Substitutions in a minibinder against a HIT domain-containing protein

The target is a HIT domain-containing protein: MQRETRDDGEGRQVRGPDGLQRLWTPHRMAYIKGENKPHGSGPDDGCPFCRAPQLSDPEGLVLARGKTAFALLNLYPYNSGHLMVCPYRHVADYTELNEDETAEIAALTQAGITALRSAYGAQGFNVGMNLGEAAGAGIAAHLHQHVVPRWGGDTNFMPIVGQTKVLPQLLGQTREQLVAHWPKS

The starting minibinder has 71 residues: GLTDEEFEELERLFFQGIEQHLREHGNININYAEMRAHVEKRAPEIVAKLTPKFFADLLIYFQAKWKEENQ

Predicted structure:
């Protein structure tokens, strides 16, 4: 675990794209296995994005449920509040999204940005999808749009929490706060 | 750098803001801007040592800690 950065903050301990890729690697192996299944458009119980909406909102870390898409917290966030917006349908190809799905993914993304600004004072955002494995998608079989909040000077440690060790309680509180500040439709 | 005394003061101020919000609104979900204003007014020298990101992380942490201690 000695990547020359023991004294850095959480942001520096996650080294750019490579660090983010490695953070996702165990989940990517499980999801690649599910991605190889022959397909209809039905749910895939090995896919975390198919499974999350079948759980209660607290258990699935679900922030909002639309008609065709939903928003949830990333289980292994790059920054606190990192969320994703996904269609319910198990679909890998962005060009196969229908108009209702694309519109609702956009609307939920707007809502997530609004909630992150209100709840946590986020000053900037990285918004986007990694489409396909060549783009570094951890789960290429099910589309998910990342919304990663940013603050000026994201280099400080959070010395009390460490990286992700007490995530369940902190993720639970993050979900509650974002739900409380989620804009009304 | 925060000293132990500064961190204890920060905890008191975060809890104070949470408890005021609870009395006024019935929940602990005080937002960043309100908490930052509350703490900056009372301990500007401590807040000057905090990045905006660290402040946001502390808000998550102290809300979770308050809930655990007051459940």
């Amino acid at each position: 675990m000695q990547r020359e950065t023991r004294d850095d903050g959480e942001g520096r301990q996650v080294r750019g794209p490579d660090g983010l890729q490695r953070l996702w690697t165990p989940h990517r192996m499980a999801y690649i296995k599910g991605e190889n299944k022959p397909h209809g458009s039905g749910p895939d119980d090995g896919c975390p994005f198919c499974r999350a909406p079948q759980l209660s909102d607290p258990e699935g870390l679900v922030l909002a449920r639309g008609k065709t898409a939903f928003a949830l917290l990333n289980l292994y966030p790059y920054n606190s509040g990192h969320l994703m917006v996904c269609p319910y349908r198990h679909v890998a190809d962005y060009t196969e999204l229908n108009e209702d799905e694309t519109a609702e993914i956009a609307a939920l993304t707007q809502a997530g940005i609004t909630a992150l600004r209100s709840a946590y004072g986020a000053q900037g955002f990285n918004v986007g999808m990694n489409l396909g494995e060549a783009a570094g998608a951890g789960i290429a079989a099910h589309l998910h749009q990342h919304v990663v909040p940013r603050w000026g000077g994201d280099t400080n440690f959070m010395p009390i929490v460490g990286q992700t060790k007490v995530l369940p309680q902190l993720l639970g509180q993050t979900r509650e706060q974002l739900v409380a500040h989620w804009p009304k439709s | 750098g925060l000293t132990d005394e500064e961190f204890e003061e920060l905890e008191r101020l975060f809890f104070q803001g949470i408890e005021q919000h609870l009395r006024e609104h019935g929940n602990i979900n005080i937002n960043y801007a309100e908490m930052r204003a509350h703490v900056e007014k009372r301990a500007p020298e401590i807040v000057a040592k905090l990045t905006p990101k660290f402040f946001a992380d502390l808000l998550i942490y102290f809300q979770a800690k308050w809930k655990e201690e007051n459940q």

Every structure and binding change described here is predicted by computation, not measured.

1. The first mutant puts isoleucine in place of Ala64, which rests against the target's Gln173 from the binder's fourth helix. The substitution is predicted to be neutral, so the starting design remains the template, the best design so far. The larger side chain also reaches target residues Gln169 and Leu170, and the binder shifts, letting its Glu68 hydrogen-bond to Gln169. These added contacts bring no evident advantage.

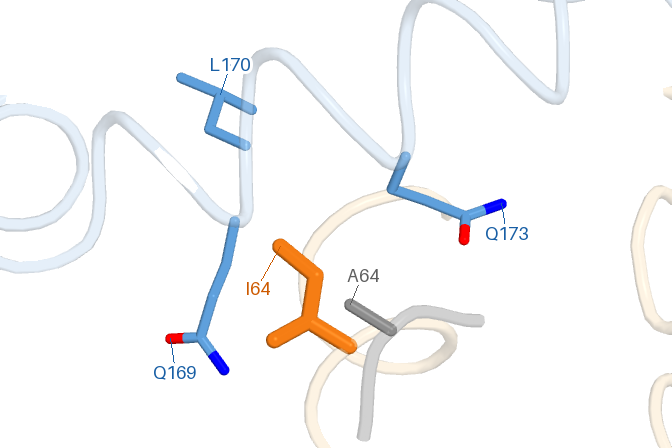
Isoleucine (orange) in place of the binder's Ala64 (gray), with target residues Gln169, Leu170 and Gln173 in blue. The close-ups each come from a single predicted structure, whose polar contacts are dashed; a bond that most other predictions lack is treated as absent in the text.

2. This mutant has tyrosine in place of Lys53, which lies against the target's Asn79, Trp151 and Asp154, and glutamate in place of Leu59, which contacts the target's Tyr120. The result is a large predicted loss, and the template stays. The binder can no longer be placed reliably. Burying a charge against Tyr120 could be costly, as could removing a lysine near Asp154, but the effects cannot be separated.

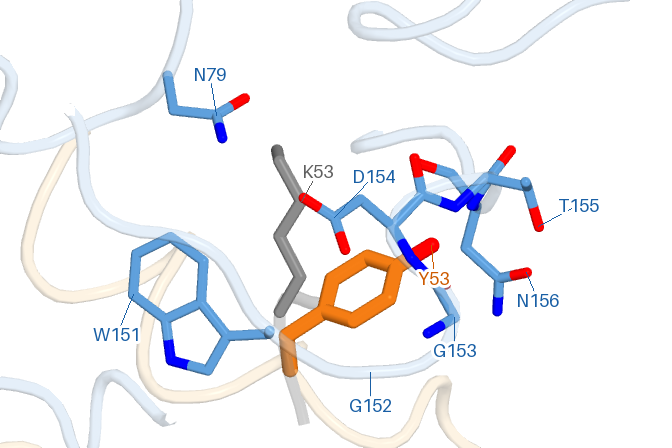
Tyrosine in place of Lys53, overlaid on the template's pose, with target residues Asn79 and Trp151 through Asn156.

3. Alanine goes in place of Pro52, which touches the target's Trp151, and glutamate in place of Asp57, which hydrogen-bonds to the target's Ser80. The pair is predicted to be harmless but is not kept. Ala52 still meets Trp151, whereas Glu57 only grazes Ser80, and the binder's Lys67 loses its hydrogen bond to the target's Gln173. Neither bond seems essential here.

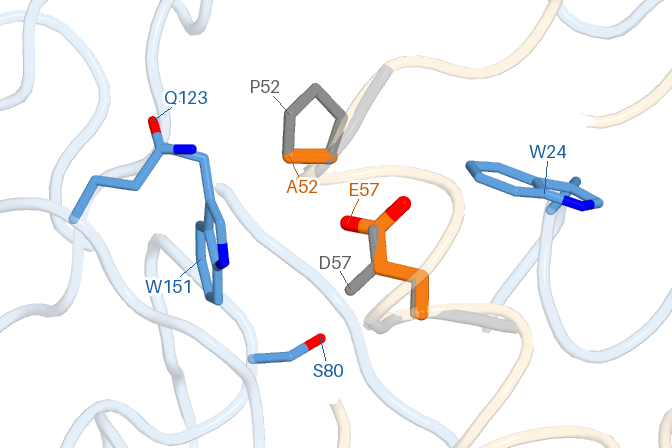
Glutamate in place of Asp57 and alanine in place of Pro52, with the template overlaid on the new pose, near target residues Trp24, Ser80, Gln123 and Trp151.

4. Next come asparagine in place of Lys53 and phenylalanine in place of Ala56, two residues that lean on the target's Trp151. The calculation strongly disfavors this mutant, and it is dropped. No dependable binding arrangement emerges. A phenyl ring may not fit where a methyl group sat, although losing the lysine's long chain beside Trp151 could also be responsible.

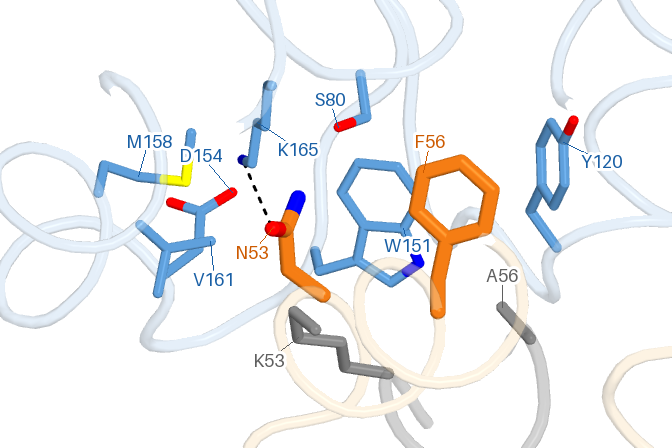
Asparagine in place of Lys53 and phenylalanine in place of Ala56, among target residues including Ser80, Tyr120, Trp151 and Asp154.

5. A binder loop receives leucine in place of Ile28 and threonine in place of Asn31. Ile28 skims the target's Gln173, and Asn31 its Ser118, Ala119, Gln177 and His181. Predicted binding is about the same, so the template stands. Thr31 settles against His181, and Leu28 takes over a backbone hydrogen bond to Gln177 from the binder's Ile30. The binder's Gln63 and Lys67 lose their hydrogen bonds to Gln173, so gains and losses may cancel.

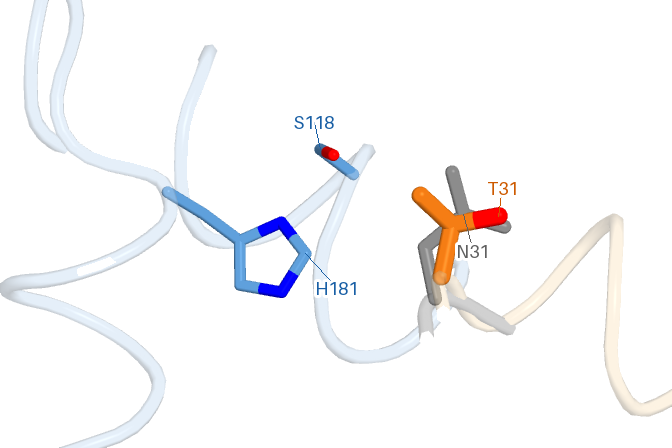
Threonine in place of Asn31, with the template overlaid on the new pose, beside target residues Ser118 and His181.

6. This mutant carries histidine in place of Asn29 and serine in place of Pro52. Asn29 lies against the target's Gln177 and Ala180 and makes a backbone hydrogen bond to its His181, while Pro52 meets its Trp151. The pair is predicted to be beneficial and becomes the template. His29 keeps the Ala180 and His181 interactions, hydrogen-bonds to Gln177 and reaches the target's Glu176. Ser52 simply retains Trp151. The new contacts point to histidine, whose ring offers both a flat surface and polar nitrogens, but this mutant alone cannot assign the credit.

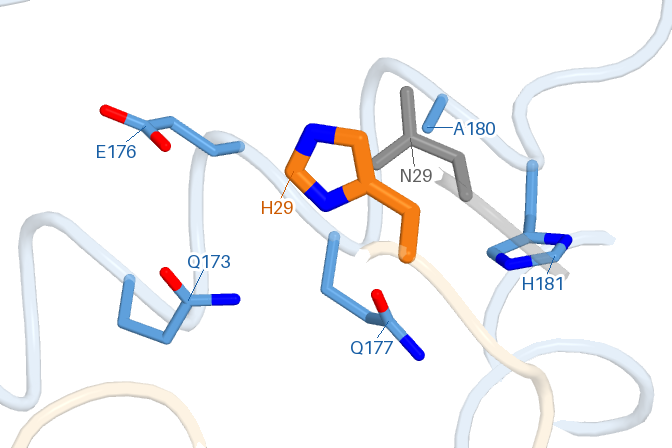
Histidine in place of Asn29, with target residues Gln173, Glu176, Gln177, Ala180 and His181.

7. Arginine in place of Tyr32 is paired with aspartate in place of Glu68. Tyr32, in the binder's second helix, covers the target's Tyr120 and Gly121 and shares a backbone hydrogen bond with its Ala119. Glu68 only brushes the target's Gln169. A large predicted loss follows, and neither substitution is kept. The binder's position becomes uncertain. Tyr32 has more contact to lose, making the exchange of its ring for a charge the likelier, though unproven, cause.

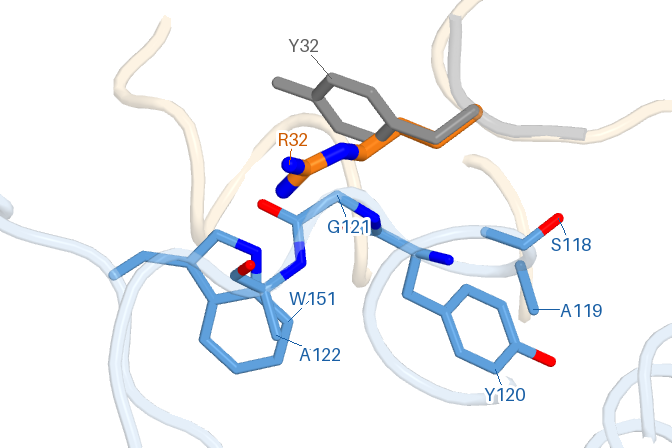
Arginine in place of Tyr32, overlaid on the template's pose, with target residues Ser118 through Ala122 and Trp151.

8. Asparagine returns in place of His29, which contacts the target's Glu176, Gln177, Ala180 and His181, while the binder's Ser52 stays. The reversal is predicted to be deleterious, so the template keeps histidine. Asn29 finds a hydrogen bond to the target's Gln173 but gives up the one to Gln177, along with the Glu176 contact. This isolates a contribution from His29, probably because its ring spans more of the target's helix.

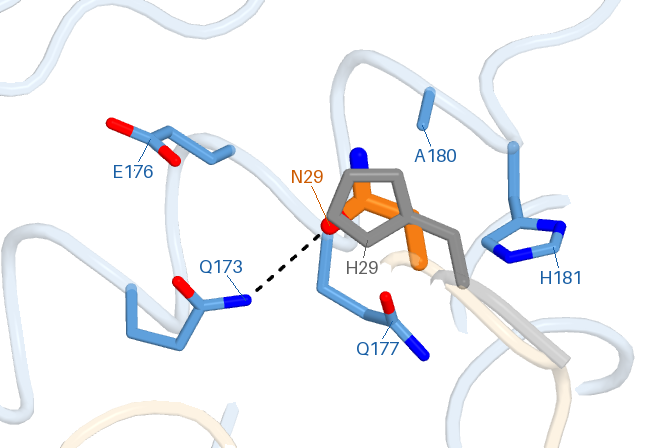
Asparagine in place of His29, with target residues Gln173, Glu176, Gln177, Ala180 and His181.

9. Alanine goes in place of Asn31, the loop residue in light contact with the target's Ser118, Ala119, Gln177 and His181. The calculation favors it, and it joins the template. Ala31 itself only grazes Ser118 and His181, but the binder shifts: its His29 now rests on Gln177, and its Tyr32 switches backbone partner from Ala119 to Ser118. Trimming a poorly engaged polar side chain may let the neighbors seat better.

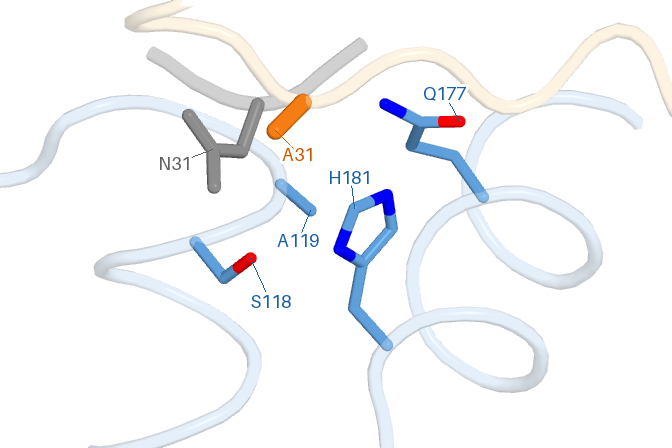
Alanine in place of Asn31, with target residues Ser118, Ala119, Gln177 and His181.

10. The fourth helix takes histidine in place of Gln63 and isoleucine in place of Ala64. Both old residues contact the target's Gln173, and Gln63 hydrogen-bonds to it and to the target's Gln177. The outcome is a predicted gain, and both are carried forward. In a shifted pose, His63 lies against Gln173 without those bonds, Ile64 spans the target's Gln169 and Gln173, and the binder's Glu68 hydrogen-bonds to Gln169. Better shape matching may outweigh the lost bonds. Isoleucine alone is neutral in mutant 1, so the gain could reflect histidine, the pairing or the newer template.

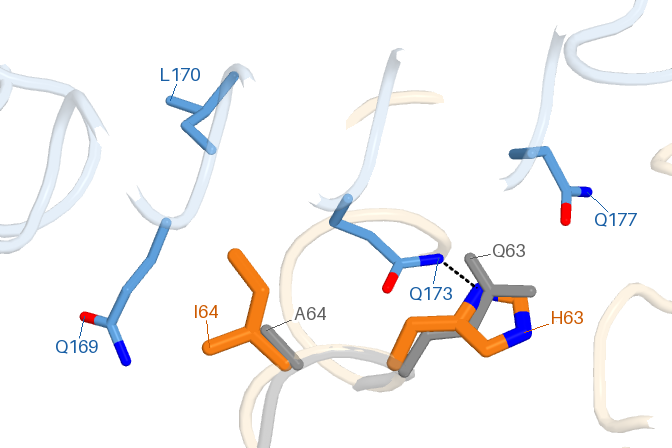
Isoleucine in place of Ala64 and histidine in place of Gln63, with the previous template overlaid on the new pose, near target residues Gln169, Leu170, Gln173 and Gln177.

11. This mutant has methionine in place of Phe54, which touches the target's Met158, and histidine in place of Tyr61, which has no consistent partner on the target. Together they are predicted to be neutral, leaving the template unchanged. Neither new residue holds a lasting contact, suggesting that both positions are peripheral.

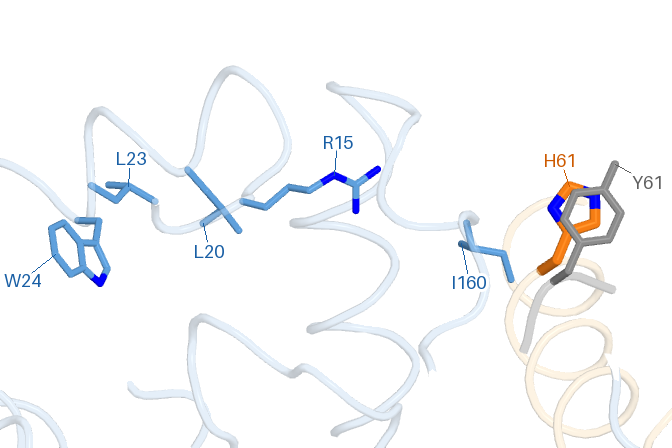
Histidine in place of Tyr61, with target residues Arg15, Leu20, Leu23, Trp24 and Ile160.

12. Methionine in place of Phe54, the residue beside the target's Met158, is now tried alone. The calculation shows no real preference, and phenylalanine stays. The binder shifts, and Met54 meets the target's Phe157 instead, apparently trading one hydrophobic contact for a comparable one.

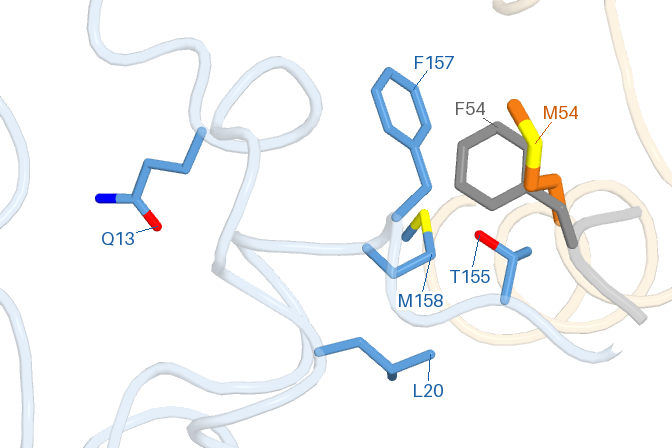
Methionine in place of Phe54, with target residues Gln13, Leu20, Thr155, Phe157 and Met158.

13. Tyrosine goes in place of Ala31, which skims the target's Ser118 and His181, and valine in place of Glu68, which hydrogen-bonds to the target's Gln169. The combination is predicted to be very harmful and is discarded. Tyr31 makes fuller contact with Ser118 and His181, while Val68 loses the hydrogen bond and scarcely reaches Gln169. Bulk in the loop, the missing bond or valine's low helix propensity might each contribute.

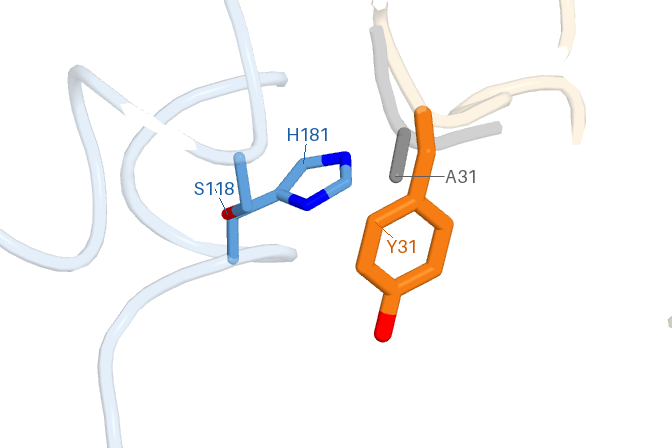
Tyrosine in place of Ala31, with target residues Ser118 and His181.

14. Lysine in place of Phe54 accompanies arginine in place of His63. The old residues rest on the target's Met158 and Gln173, respectively. Predicted binding falls sharply, so the template holds. Lys54 finds no stable partner, and Arg63 lies against the target's Gln177 and hydrogen-bonds to it. As the binder moves, its Asp57, Leu59 and Ile60 lose their respective interactions with the target's Ser80, Tyr120 and Gln173. That wider disruption plausibly explains the loss, though neither substitution is tested alone.

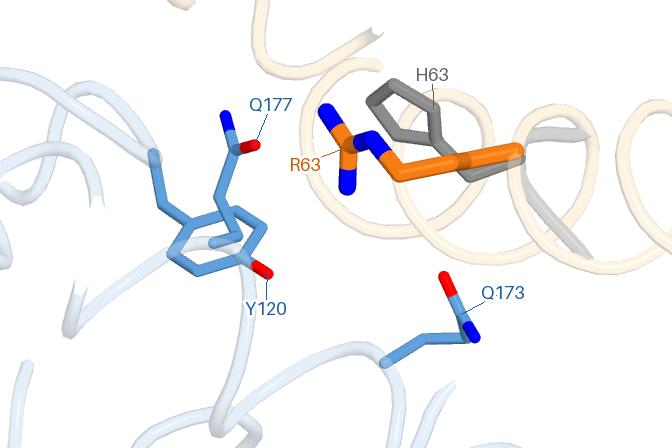
Arginine in place of His63, with target residues Tyr120, Gln173 and Gln177.

15. Here leucine stands in place of Phe54, the neighbor of the target's Met158. It is predicted to be neutral and is not adopted. Leu54 makes no persistent contact, and the binder's Ser52 slips off the target's Trp151. Again, the Met158 contact appears dispensable.

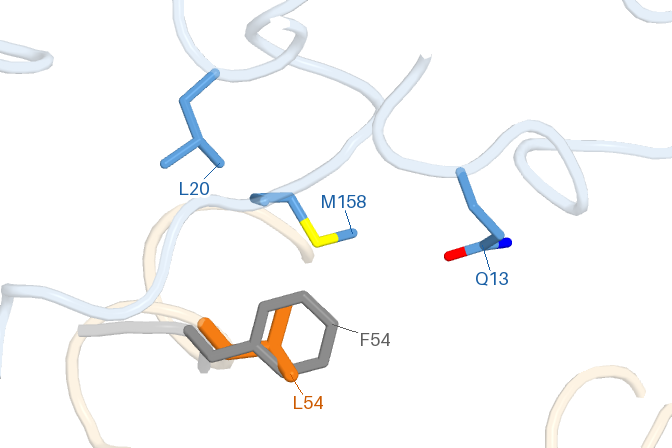
Leucine in place of Phe54, with target residues Gln13, Leu20 and Met158.

16. Leucine goes in place of Tyr32, which covers the target's Tyr120 and Gly121 and shares a backbone hydrogen bond with its Ser118. The calculation disfavors the substitution, and tyrosine is retained. Leu32 still touches Tyr120 and makes a backbone bond, now to the target's Ala119, but misses Gly121. A flat ring probably covers this stretch better than a shorter, branched side chain.

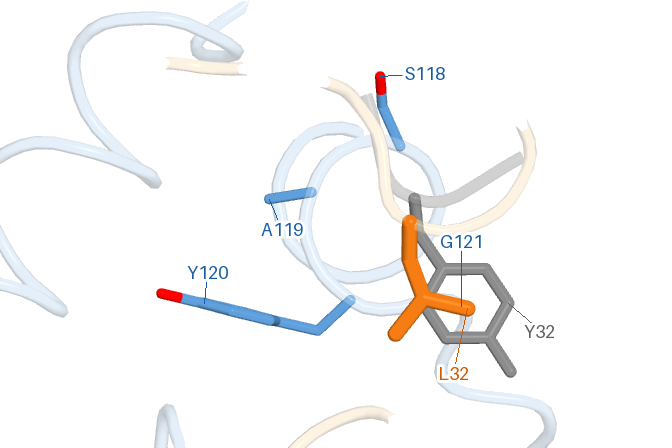
Leucine in place of Tyr32, with target residues Ser118, Ala119, Tyr120 and Gly121.

The best design overall is mutant 10, which carries His29, Ala31, Ser52, His63 and Ile64. Its interface is modelled with confidence, and it represents a large predicted gain over the start.

Its sequence is: GLTDEEFEELERLFFQGIEQHLREHGNIHIAYAEMRAHVEKRAPEIVAKLTSKFFADLLIYFHIKWKEENQ

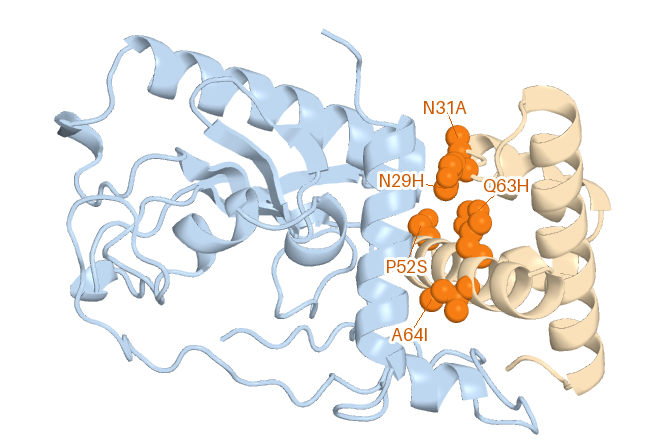
The whole final complex, with the target in pale blue, the binder in pale orange and the side chains that differ from the start as orange spheres.

Against this target, the predictions favor a binder that engages the helix from Gln169 to His181, the stretch from Ser118 to Gly121, and Trp151. The clearest preferences on the binder come from single substitutions: histidine at 29 to cover and hydrogen-bond to that helix, a small alanine at 31, and aromatic tyrosine at 32.

On the binder's fourth helix, His63 and Ile64 are favored as a pair against the target's Gln173. The modelled interface also uses small Ala56 and hydrophobic Leu59 and Ile60 around the target's Tyr120, and the long chain of Lys53 on its Trp151. Binder residues Asp57 and Glu68 hydrogen-bond to the target's Ser80 and Gln169, and Lys67 forms a salt bridge with its Glu176, though none of these supporting positions is tested alone. Binder position 52 appears to accept small residues, and 54 accepts other hydrophobic ones.

The predictions argue against replacing the binder's Tyr32 or returning to asparagine at 29. More tentatively, because the evidence comes from paired substitutions, they warn against bulky rings at 31 or 56, new charges at 54, 59 or 63, and giving up Lys53 or Glu68.